# Fitting a helical minibinder to the loops of a Peptidase_C39 like protein

How do you get helices to grip a surface made mostly of loops, where exposed aromatic rings and prolines sit beside amides and acidic side chains? The binder has to cover the greasy parts without stranding the polar ones. That is the problem at this site on a Peptidase_C39 like family protein from Micromonosporaceae.

Target: MRTDILRKTVLTAAGVAATAGGIAGPAVAAHAADNKPAQRELNVRYEAQPNFYYCGPAATRNALSVQGKDINVDAMAKEMGTTENGTNSINDITPVLNKETGKDAYHSVEIKNNKADTKQTDTLRTDIVHAVNDGRAVVANIAGTATDTDGNTHSFEGGHYISVVGYHNDGKTVTIADSANPNTASYQISVDNLANWIATRGYSA

Starting 74-residue minibinder: GKVDPSKMSEKEKQELRVYFIEEYKVLLSKVKEKYLDALSKDEYDNLRDEKSQIFKAAVKEFDIKAIEELVASV

Predicted starting complex, target first:
Amino acid sequence: MRTDILRKTVLTAAGVAATAGGIAGPAVAAHAADNKPAQRELNVRYEAQPNFYYCGPAATRNALSVQGKDINVDAMAKEMGTTENGTNSINDITPVLNKETGKDAYHSVEIKNNKADTKQTDTLRTDIVHAVNDGRAVVANIAGTATDTDGNTHSFEGGHYISVVGYHNDGKTVTIADSANPNTASYQISVDNLANWIATRGYSA
Amino acid sequence: GKVDPSKMSEKEKQELRVYFIEEYKVLLSKVKEKYLDALSKDEYDNLRDEKSQIFKAAVKEFDIKAIEELVASV
């Protein structure tokens, strides 16, 4: 039988229906919504950025590494047009992500205002969950100061790029790979705080 | 003052790169704390950019003293 059927059958043999409730349980929830894991972490082959200007190429290289791509960071910088002034915007990164992924899976999403609204935050959450379940990391352009779930602050008042490589709690908490300092290479942040950290900029998912 | 990266191990070079990145964060956080509410948006943006350019020039010269003096001046 098909693998889809086996997964659903593991949840219920009784044709389970929603009316069987939690007994068929495992159950029935395994259909569209319940086939989504509550959490998932991708395996990133982390590298710290090799210089002050390469946060875009490094975040992109780290993001692609979850797909098993091991691309030289200098080649990344050339491909996206990074200079000593950095990488101009997420729009320089999205085409590189799609080219190296081999399909048009990524699109740029802007959060234009100084603060994300609820719809923008929920869009970010669902975009991250979708990308991670497709085996892809998200790249985000952030600026300012944000607090992670451990209460530590991260400050990039001149702007920065990060990779989103996992999620927990249905995407309300996300895992960051950050190339700036290998001693703080990974941390978790709420999707609310991430959305506001992106605000005025964008992400590629 | 200045350091010579050609005399450094790969580990020492990585530590220097991290030092530059962390001091840049400190500089720009201090500039925001001191000036964001004190200046108009355009004045603040210009001042931040000026400090950023001075910092970047010091990084290119591997001039630790210049970086320390810049950060302390804010």

All structures and effects here come from computation, and none is measured. Each variant is built on the best design so far, called the reference, and compared with it.

## Arg48→Trp

Binder Arg48, on helix 2, only grazes target Glu157. With tryptophan there, predicted affinity is lower. The binder adopts a different pose, with the indole brushing target Glu84 and Asn85, apparently without finding much to bury against.

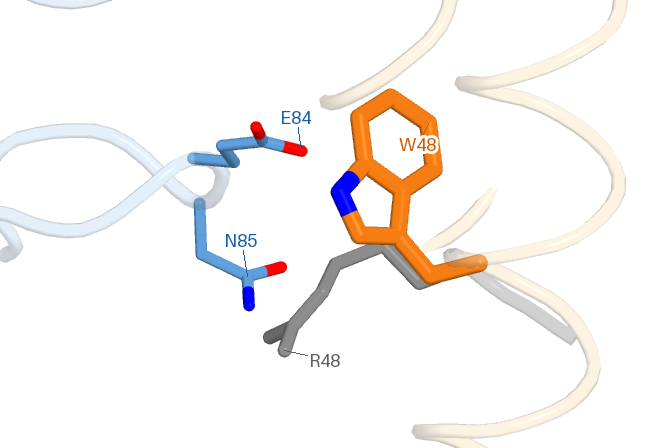
Arg48→Trp near target Glu84 and Asn85, with the old binder overlaid on the new pose (old side chain gray, new orange, target blue). Each close-up shows one of several predicted models, with close polar atoms joined by dashes; the description keeps to bonds found in a majority of the models.

## Glu22→Gly + Leu28→Phe

On binder helix 1, Glu22 hydrogen-bonds to target Asn181 and Leu28 rests against target Glu157. Computed binding drops sharply, and no reliable pose emerges. Glycine may loosen the helix and phenylalanine may crowd the loop, but their effects cannot be separated.

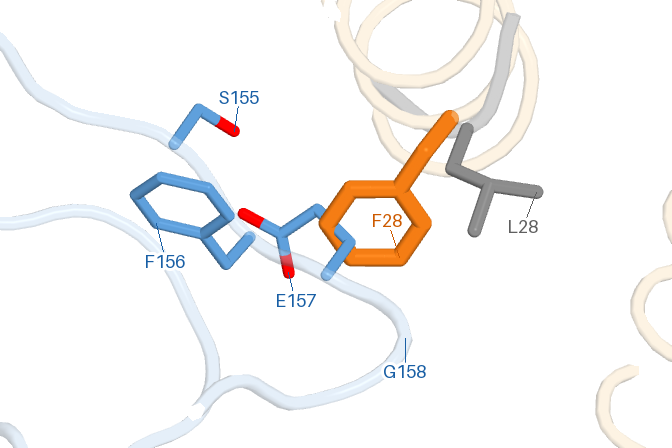
Leu28→Phe overlaid on the earlier pose, beside target Ser155, Phe156, Glu157 and Gly158.

## Arg17→Lys

Arg17 of helix 1 lies against target Pro50 and hydrogen-bonds to its backbone. The swap is predicted to diminish binding. Lysine keeps the packing but loses the bond, and the binder shifts, gaining contacts with target Asn51, Glu84 and Asn85 while its Leu28 leaves target Glu157. Positive charge alone seems insufficient here.

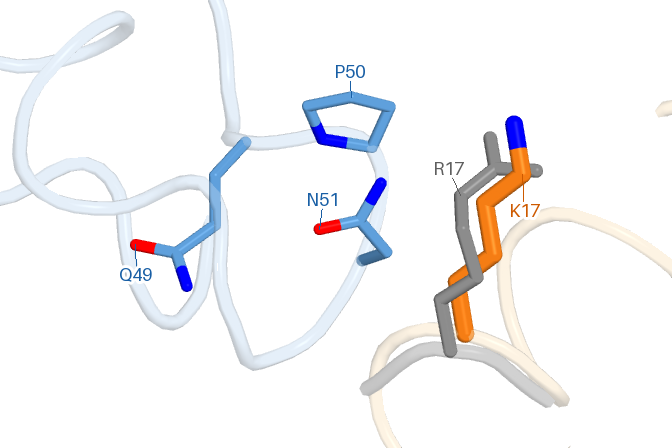
Arg17→Lys with target Gln49, Pro50 and Asn51.

## Lys25→Ile

Lys25, also on helix 1, leans on target Phe156. Computed binding goes down. Isoleucine still meets that ring, but the pose shifts and, despite some new packing, the hydrogen bonds to target Pro50 and Ser155 disappear. Extra hydrophobicity probably fails to repay those losses.

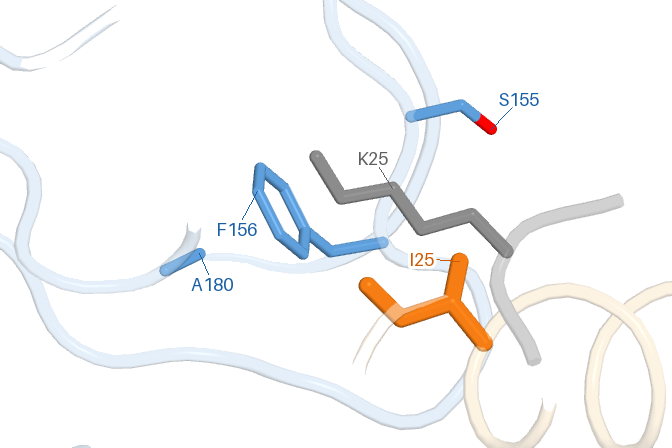
Lys25→Ile with target Ser155, Phe156 and Ala180.

## Phe20→Met + Leu28→Arg

Binder Phe20 skims target Phe52, while Leu28, two turns along, contacts target Glu157. The pair is predicted to destabilize the complex severely, leaving no dependable placement. Arginine could in principle pair with the glutamate, but nothing shows that it does, and either swap may be responsible.

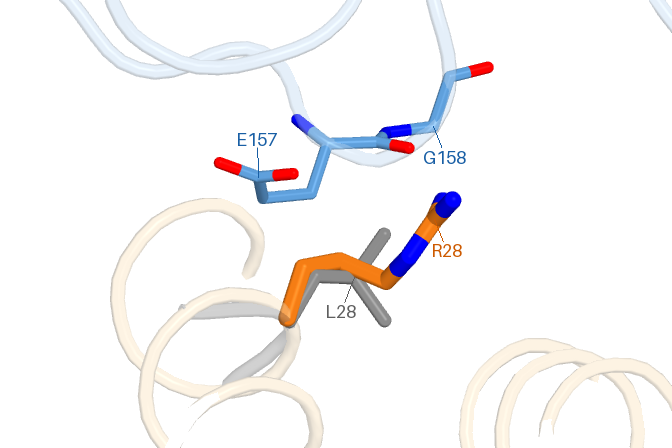
Leu28→Arg overlaid on the earlier pose, near target Glu157 and Gly158.

## Ile21→Lys + Tyr24→Val

Ile21 of helix 1 nestles among target Gln49, Phe52 and Ala180, and binder Tyr24 also meets that phenylalanine. Predicted affinity is far lower, and the pose is uncertain. Putting a charge into a largely nonpolar contact while removing a neighboring ring plausibly disrupts the middle of the interface.

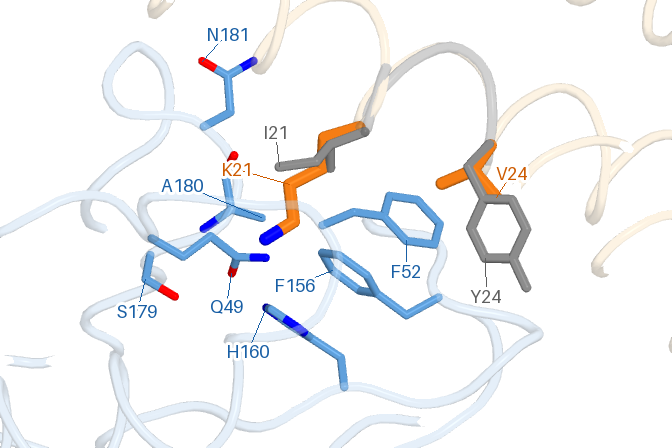
Ile21→Lys + Tyr24→Val overlaid on the earlier pose, with target residues including Gln49, Phe52, Phe156 and Ala180.

## Val18→Leu + Lys32→Arg

On helix 1, Val18 touches target Pro182, and Lys32 lies along target Glu157 in a salt bridge. Computed binding falls steeply, with no trustworthy pose to inspect. Both swaps preserve chemical class, so shape may matter, but there are no contacts to confirm it.

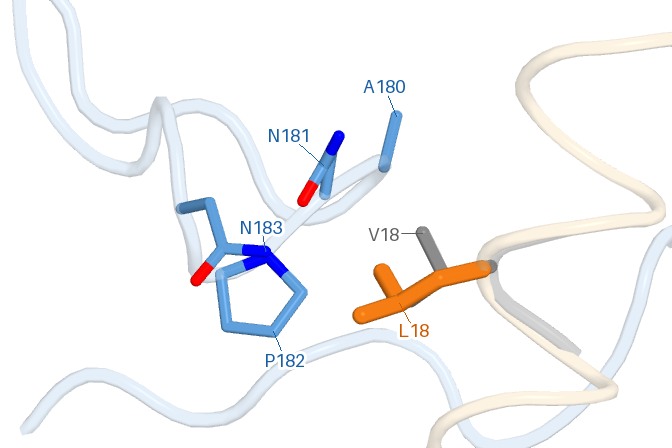
Val18→Leu overlaid on the earlier pose, beside target Ala180, Asn181, Pro182 and Asn183.

## Val18→Trp + Phe55→Tyr

Binder Val18 sits on target Pro182, and Phe55 of helix 2 sits on target Phe52. This variant is predicted to diminish binding greatly and cannot be placed with confidence. The bulky indole, a hydroxyl forced into an aromatic contact, or both could be the cause.

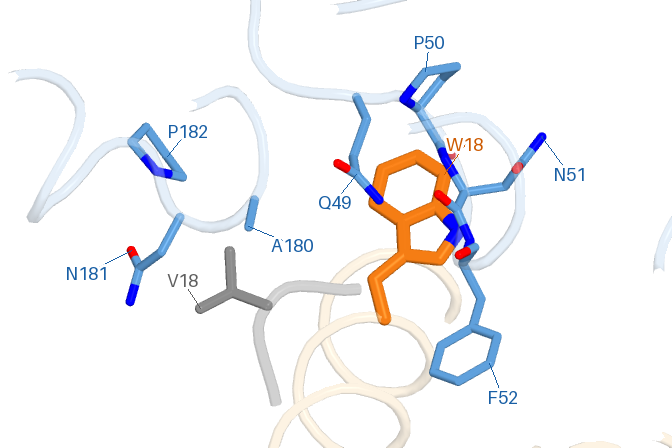
Val18→Trp overlaid on the earlier pose, with target Gln49 through Phe52 and Ala180 through Pro182.

## Leu28→Tyr

Binder Leu28, which rests on target Glu157, now changes alone. Predicted affinity is much lower, and no clear pose results. The variants carrying phenylalanine or arginine here fare similarly, which suggests little room for anything larger than leucine.

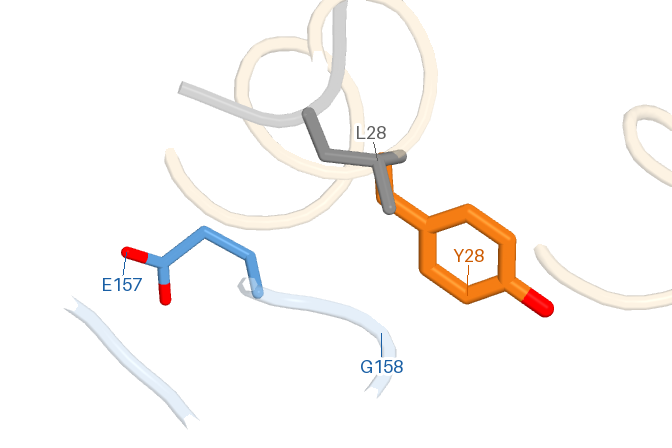
Leu28→Tyr beside target Glu157 and Gly158.

## Arg17→Thr

The reference is still the starting design, whose Arg17 contacts target Pro50 and bonds to its backbone. Threonine is predicted to boost binding greatly, and this variant becomes the reference.

Thr17 keeps both interactions and also packs against target Asn51. Binder Phe20 and Val59 settle onto target Phe52, and binder Lys56 gains a backbone hydrogen bond with target Tyr53, though the binder's Val18 and Ser29 lose their contacts. Unlike lysine, the short hydroxyl side chain preserves the bond, and it may let both helices sit closer to this loop.

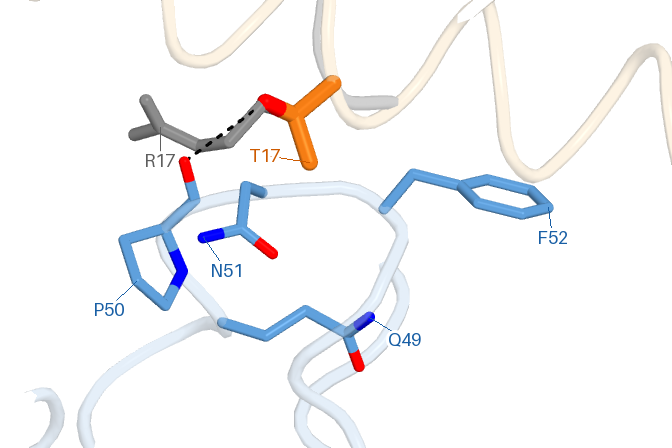
Arg17→Thr with target Gln49, Pro50, Asn51 and Phe52, the old binder overlaid on the new pose.

## Gln53→Thr

Gln53 on helix 2 makes only glancing contact with target Asn85. Computed binding goes down sharply, and the pose becomes unreliable. So light a contact does not explain the drop, though threonine's shorter reach and poorer helix propensity could contribute.

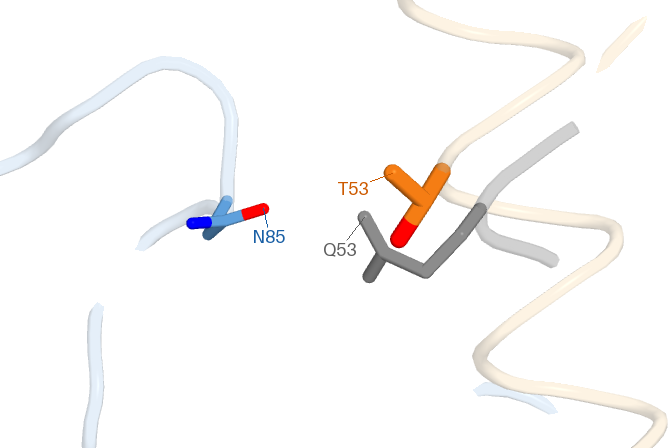
Gln53→Thr overlaid on the earlier pose, near target Asn85.

## Phe55→Val + Lys60→Glu

Binder Phe55 presses on target Phe52. Binder Lys60 packs and forms a salt bridge with target Glu84, and has a backbone hydrogen bond with target Tyr53. Together the swaps are predicted to destabilize the complex strongly.

Neither new residue holds a lasting contact, and the shift in pose also takes binder Phe20 and Lys56 off target Phe52. Lost aromatic packing and charge repulsion are both plausible causes.

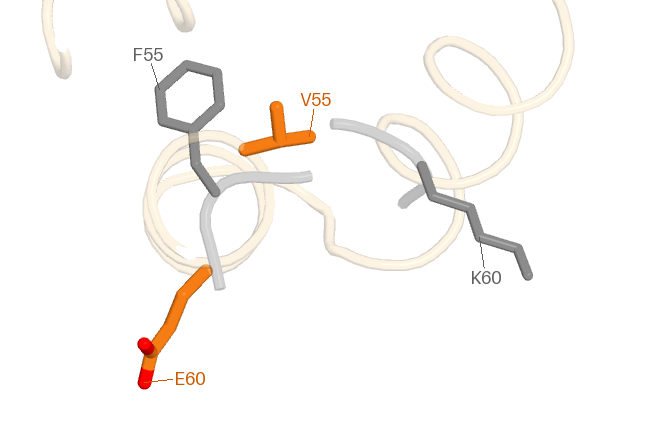
Phe55→Val + Lys60→Glu, the old binder overlaid on the new pose, with no target residue close enough to draw.

## Lys11→Glu + Lys25→Asp

On helix 1, Lys11 has no consistent target partner, while Lys25 lies against target Phe156. Predicted affinity is higher, so both swaps join Thr17 in the reference.

Asp25 packs against target Ser155 and hydrogen-bonds to it and to the backbone of target Glu157. Binder Gln14, Ile21 and Tyr24 pick up target Pro182, Phe156 and Gly158, respectively. In exchange, the binder loses Thr17's hydrogen bond, Ile21's contact with target Phe52 and Lys32's packing on target Glu157. A short hydrogen-bond acceptor seems to suit this spot better than lysine or isoleucine. Glu11 stays off the interface, but neither swap is tested alone, so the gain belongs to the pair.

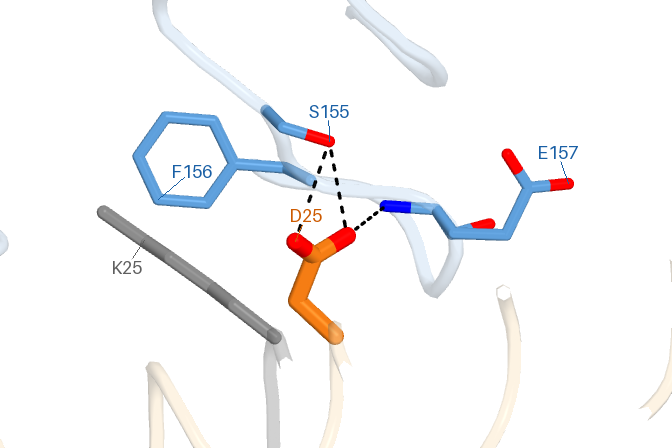
Lys25→Asp with target Ser155, Phe156 and Glu157.

## Arg48→Trp, revisited

In the current reference, binder Arg48 hydrogen-bonds to the backbone of target Glu157. The swap is again predicted to diminish binding. Tryptophan finds no stable partner, and binder Tyr24 leaves target Gly158, although binder Ile21 regains target Phe52. In both backgrounds, the indole seems unable to replace arginine's long polar reach.

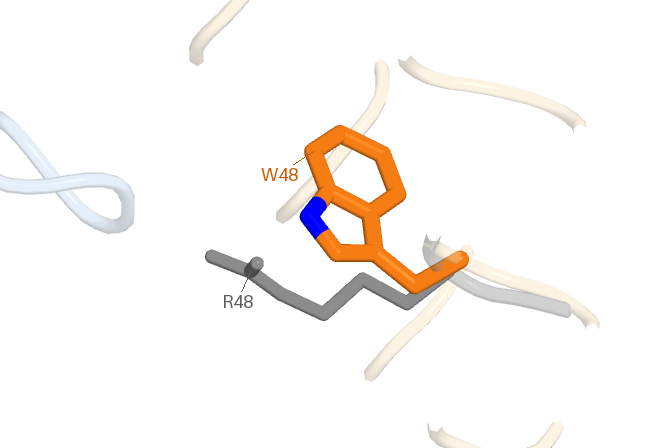
Arg48→Trp, the old binder overlaid on the new pose, with no target residue within drawing range.

## Lys56→Phe

Lys56 of helix 2 now only brushes target Phe52, Tyr53, Glu84 and Asn85. Computed binding is about the same, and the reference keeps lysine. Phenylalanine packs against target Phe52 and Asn85 and makes a backbone hydrogen bond with target Tyr53, so added contacts need not bring a predicted gain.

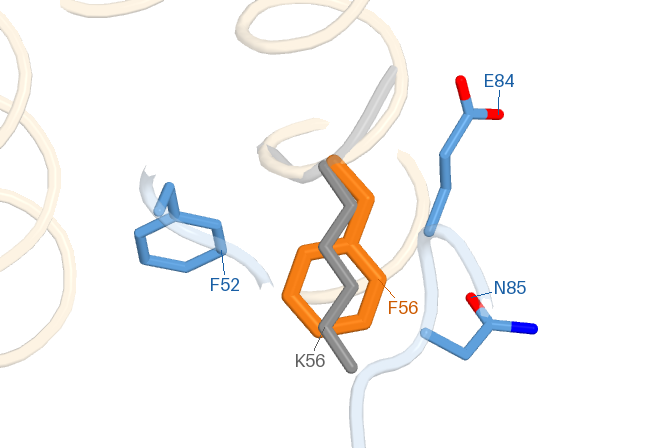
Lys56→Phe with target Phe52, Glu84 and Asn85, the old binder overlaid on the new pose.

## Lys51→Leu + Ile64→Val

Neither Lys51 on helix 2 nor Ile64 on helix 3 steadily engages the target. Predicted affinity is essentially unchanged, and the swaps are not kept. The replacements also stay out of the interface, which probably explains the tolerance.

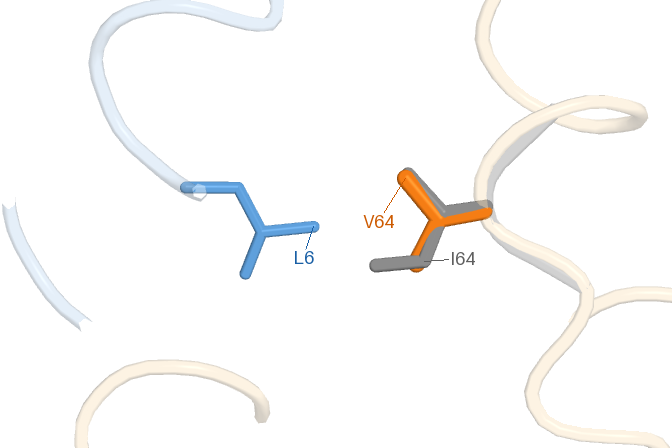
Ile64→Val with target Leu6, the old binder overlaid on the new pose.

## Ser29→Lys

Ser29 of helix 1 is just within reach of target Glu157. Computed binding holds roughly level, so serine stays. Lysine hydrogen-bonds to target Ser155 and lies along target Glu157, but the cost of ordering a flexible side chain may offset those contacts.

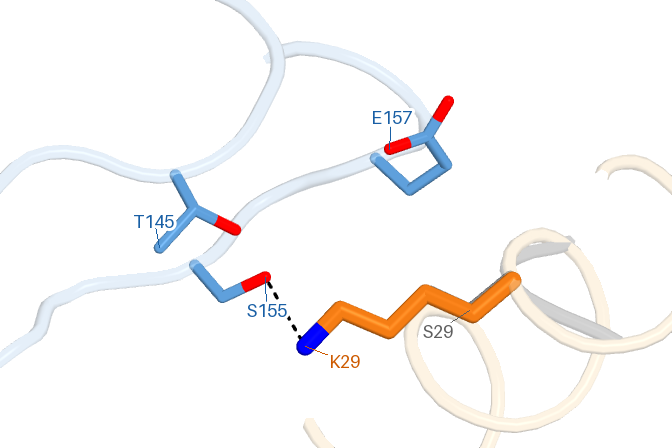
Ser29→Lys with target Thr145, Ser155 and Glu157, the old binder overlaid on the new pose.

## Ile54→Lys

Ile54, on helix 2, has no persistent contact with the target. The swap leaves predicted affinity about where it is and is not carried forward. Lysine finds no partner either, consistent with a position outside the binding face.

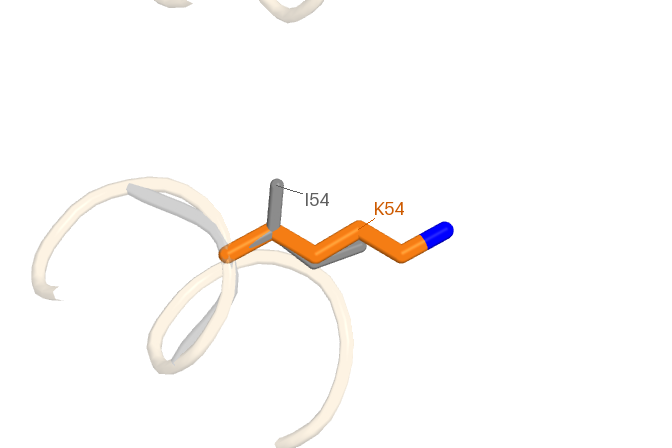
Ile54→Lys, the old binder overlaid on the new pose, with no target residue near enough to show.

## The best design and what the predictions favor

The best design carries Lys11→Glu + Arg17→Thr + Lys25→Asp. Its predicted affinity is far higher than the starting design's, and its interface is modelled with confidence.

Final sequence: GKVDPSKMSEEEKQELTVYFIEEYDVLLSKVKEKYLDALSKDEYDNLRDEKSQIFKAAVKEFDIKAIEELVASV

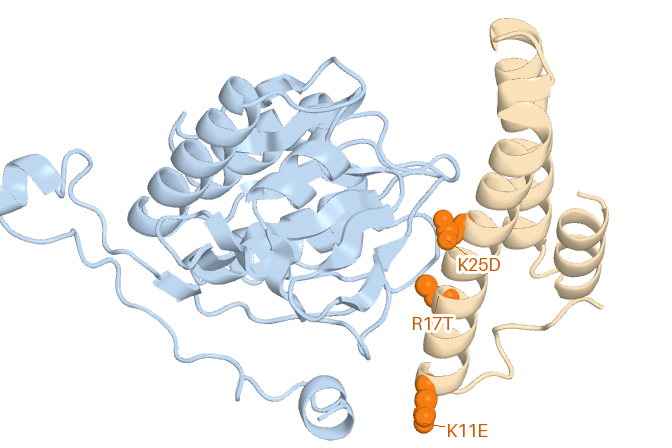
The final complex, with the target pale blue, the binder pale orange and the side chains that differ from the start as orange spheres.

The predictions favor a nonpolar center. Binder Phe20, Tyr24, Phe55 and Val59 surround target Phe52, while binder Ile21 fits among target Gln49, Phe156 and Ala180. Modest aliphatic side chains suit binder positions 18 and 28.

Near that center, they favor short polar residues: binder Thr17 against target Asn51, and binder Asp25, introduced alongside Glu11, bonding to target Ser155 and the Glu157 backbone. Longer polar side chains serve the rim, where binder Lys32 and Lys60 form salt bridges with target Glu157 and Glu84, binder Arg48 reaches the target Glu157 backbone, and binder Gln53 bonds to target Asn85.

In the binder, single swaps argue against lysine at 17, isoleucine at 25, tyrosine at 28, tryptophan at 48 and threonine at 53. Paired swaps suggest, less firmly, avoiding extra bulk at 18, charge at 21, glycine at 22, an acid at 60 and loss of the rings around target Phe52. Binder positions 29, 51, 54, 56 and 64 tolerate the swaps tried, with no predicted gain.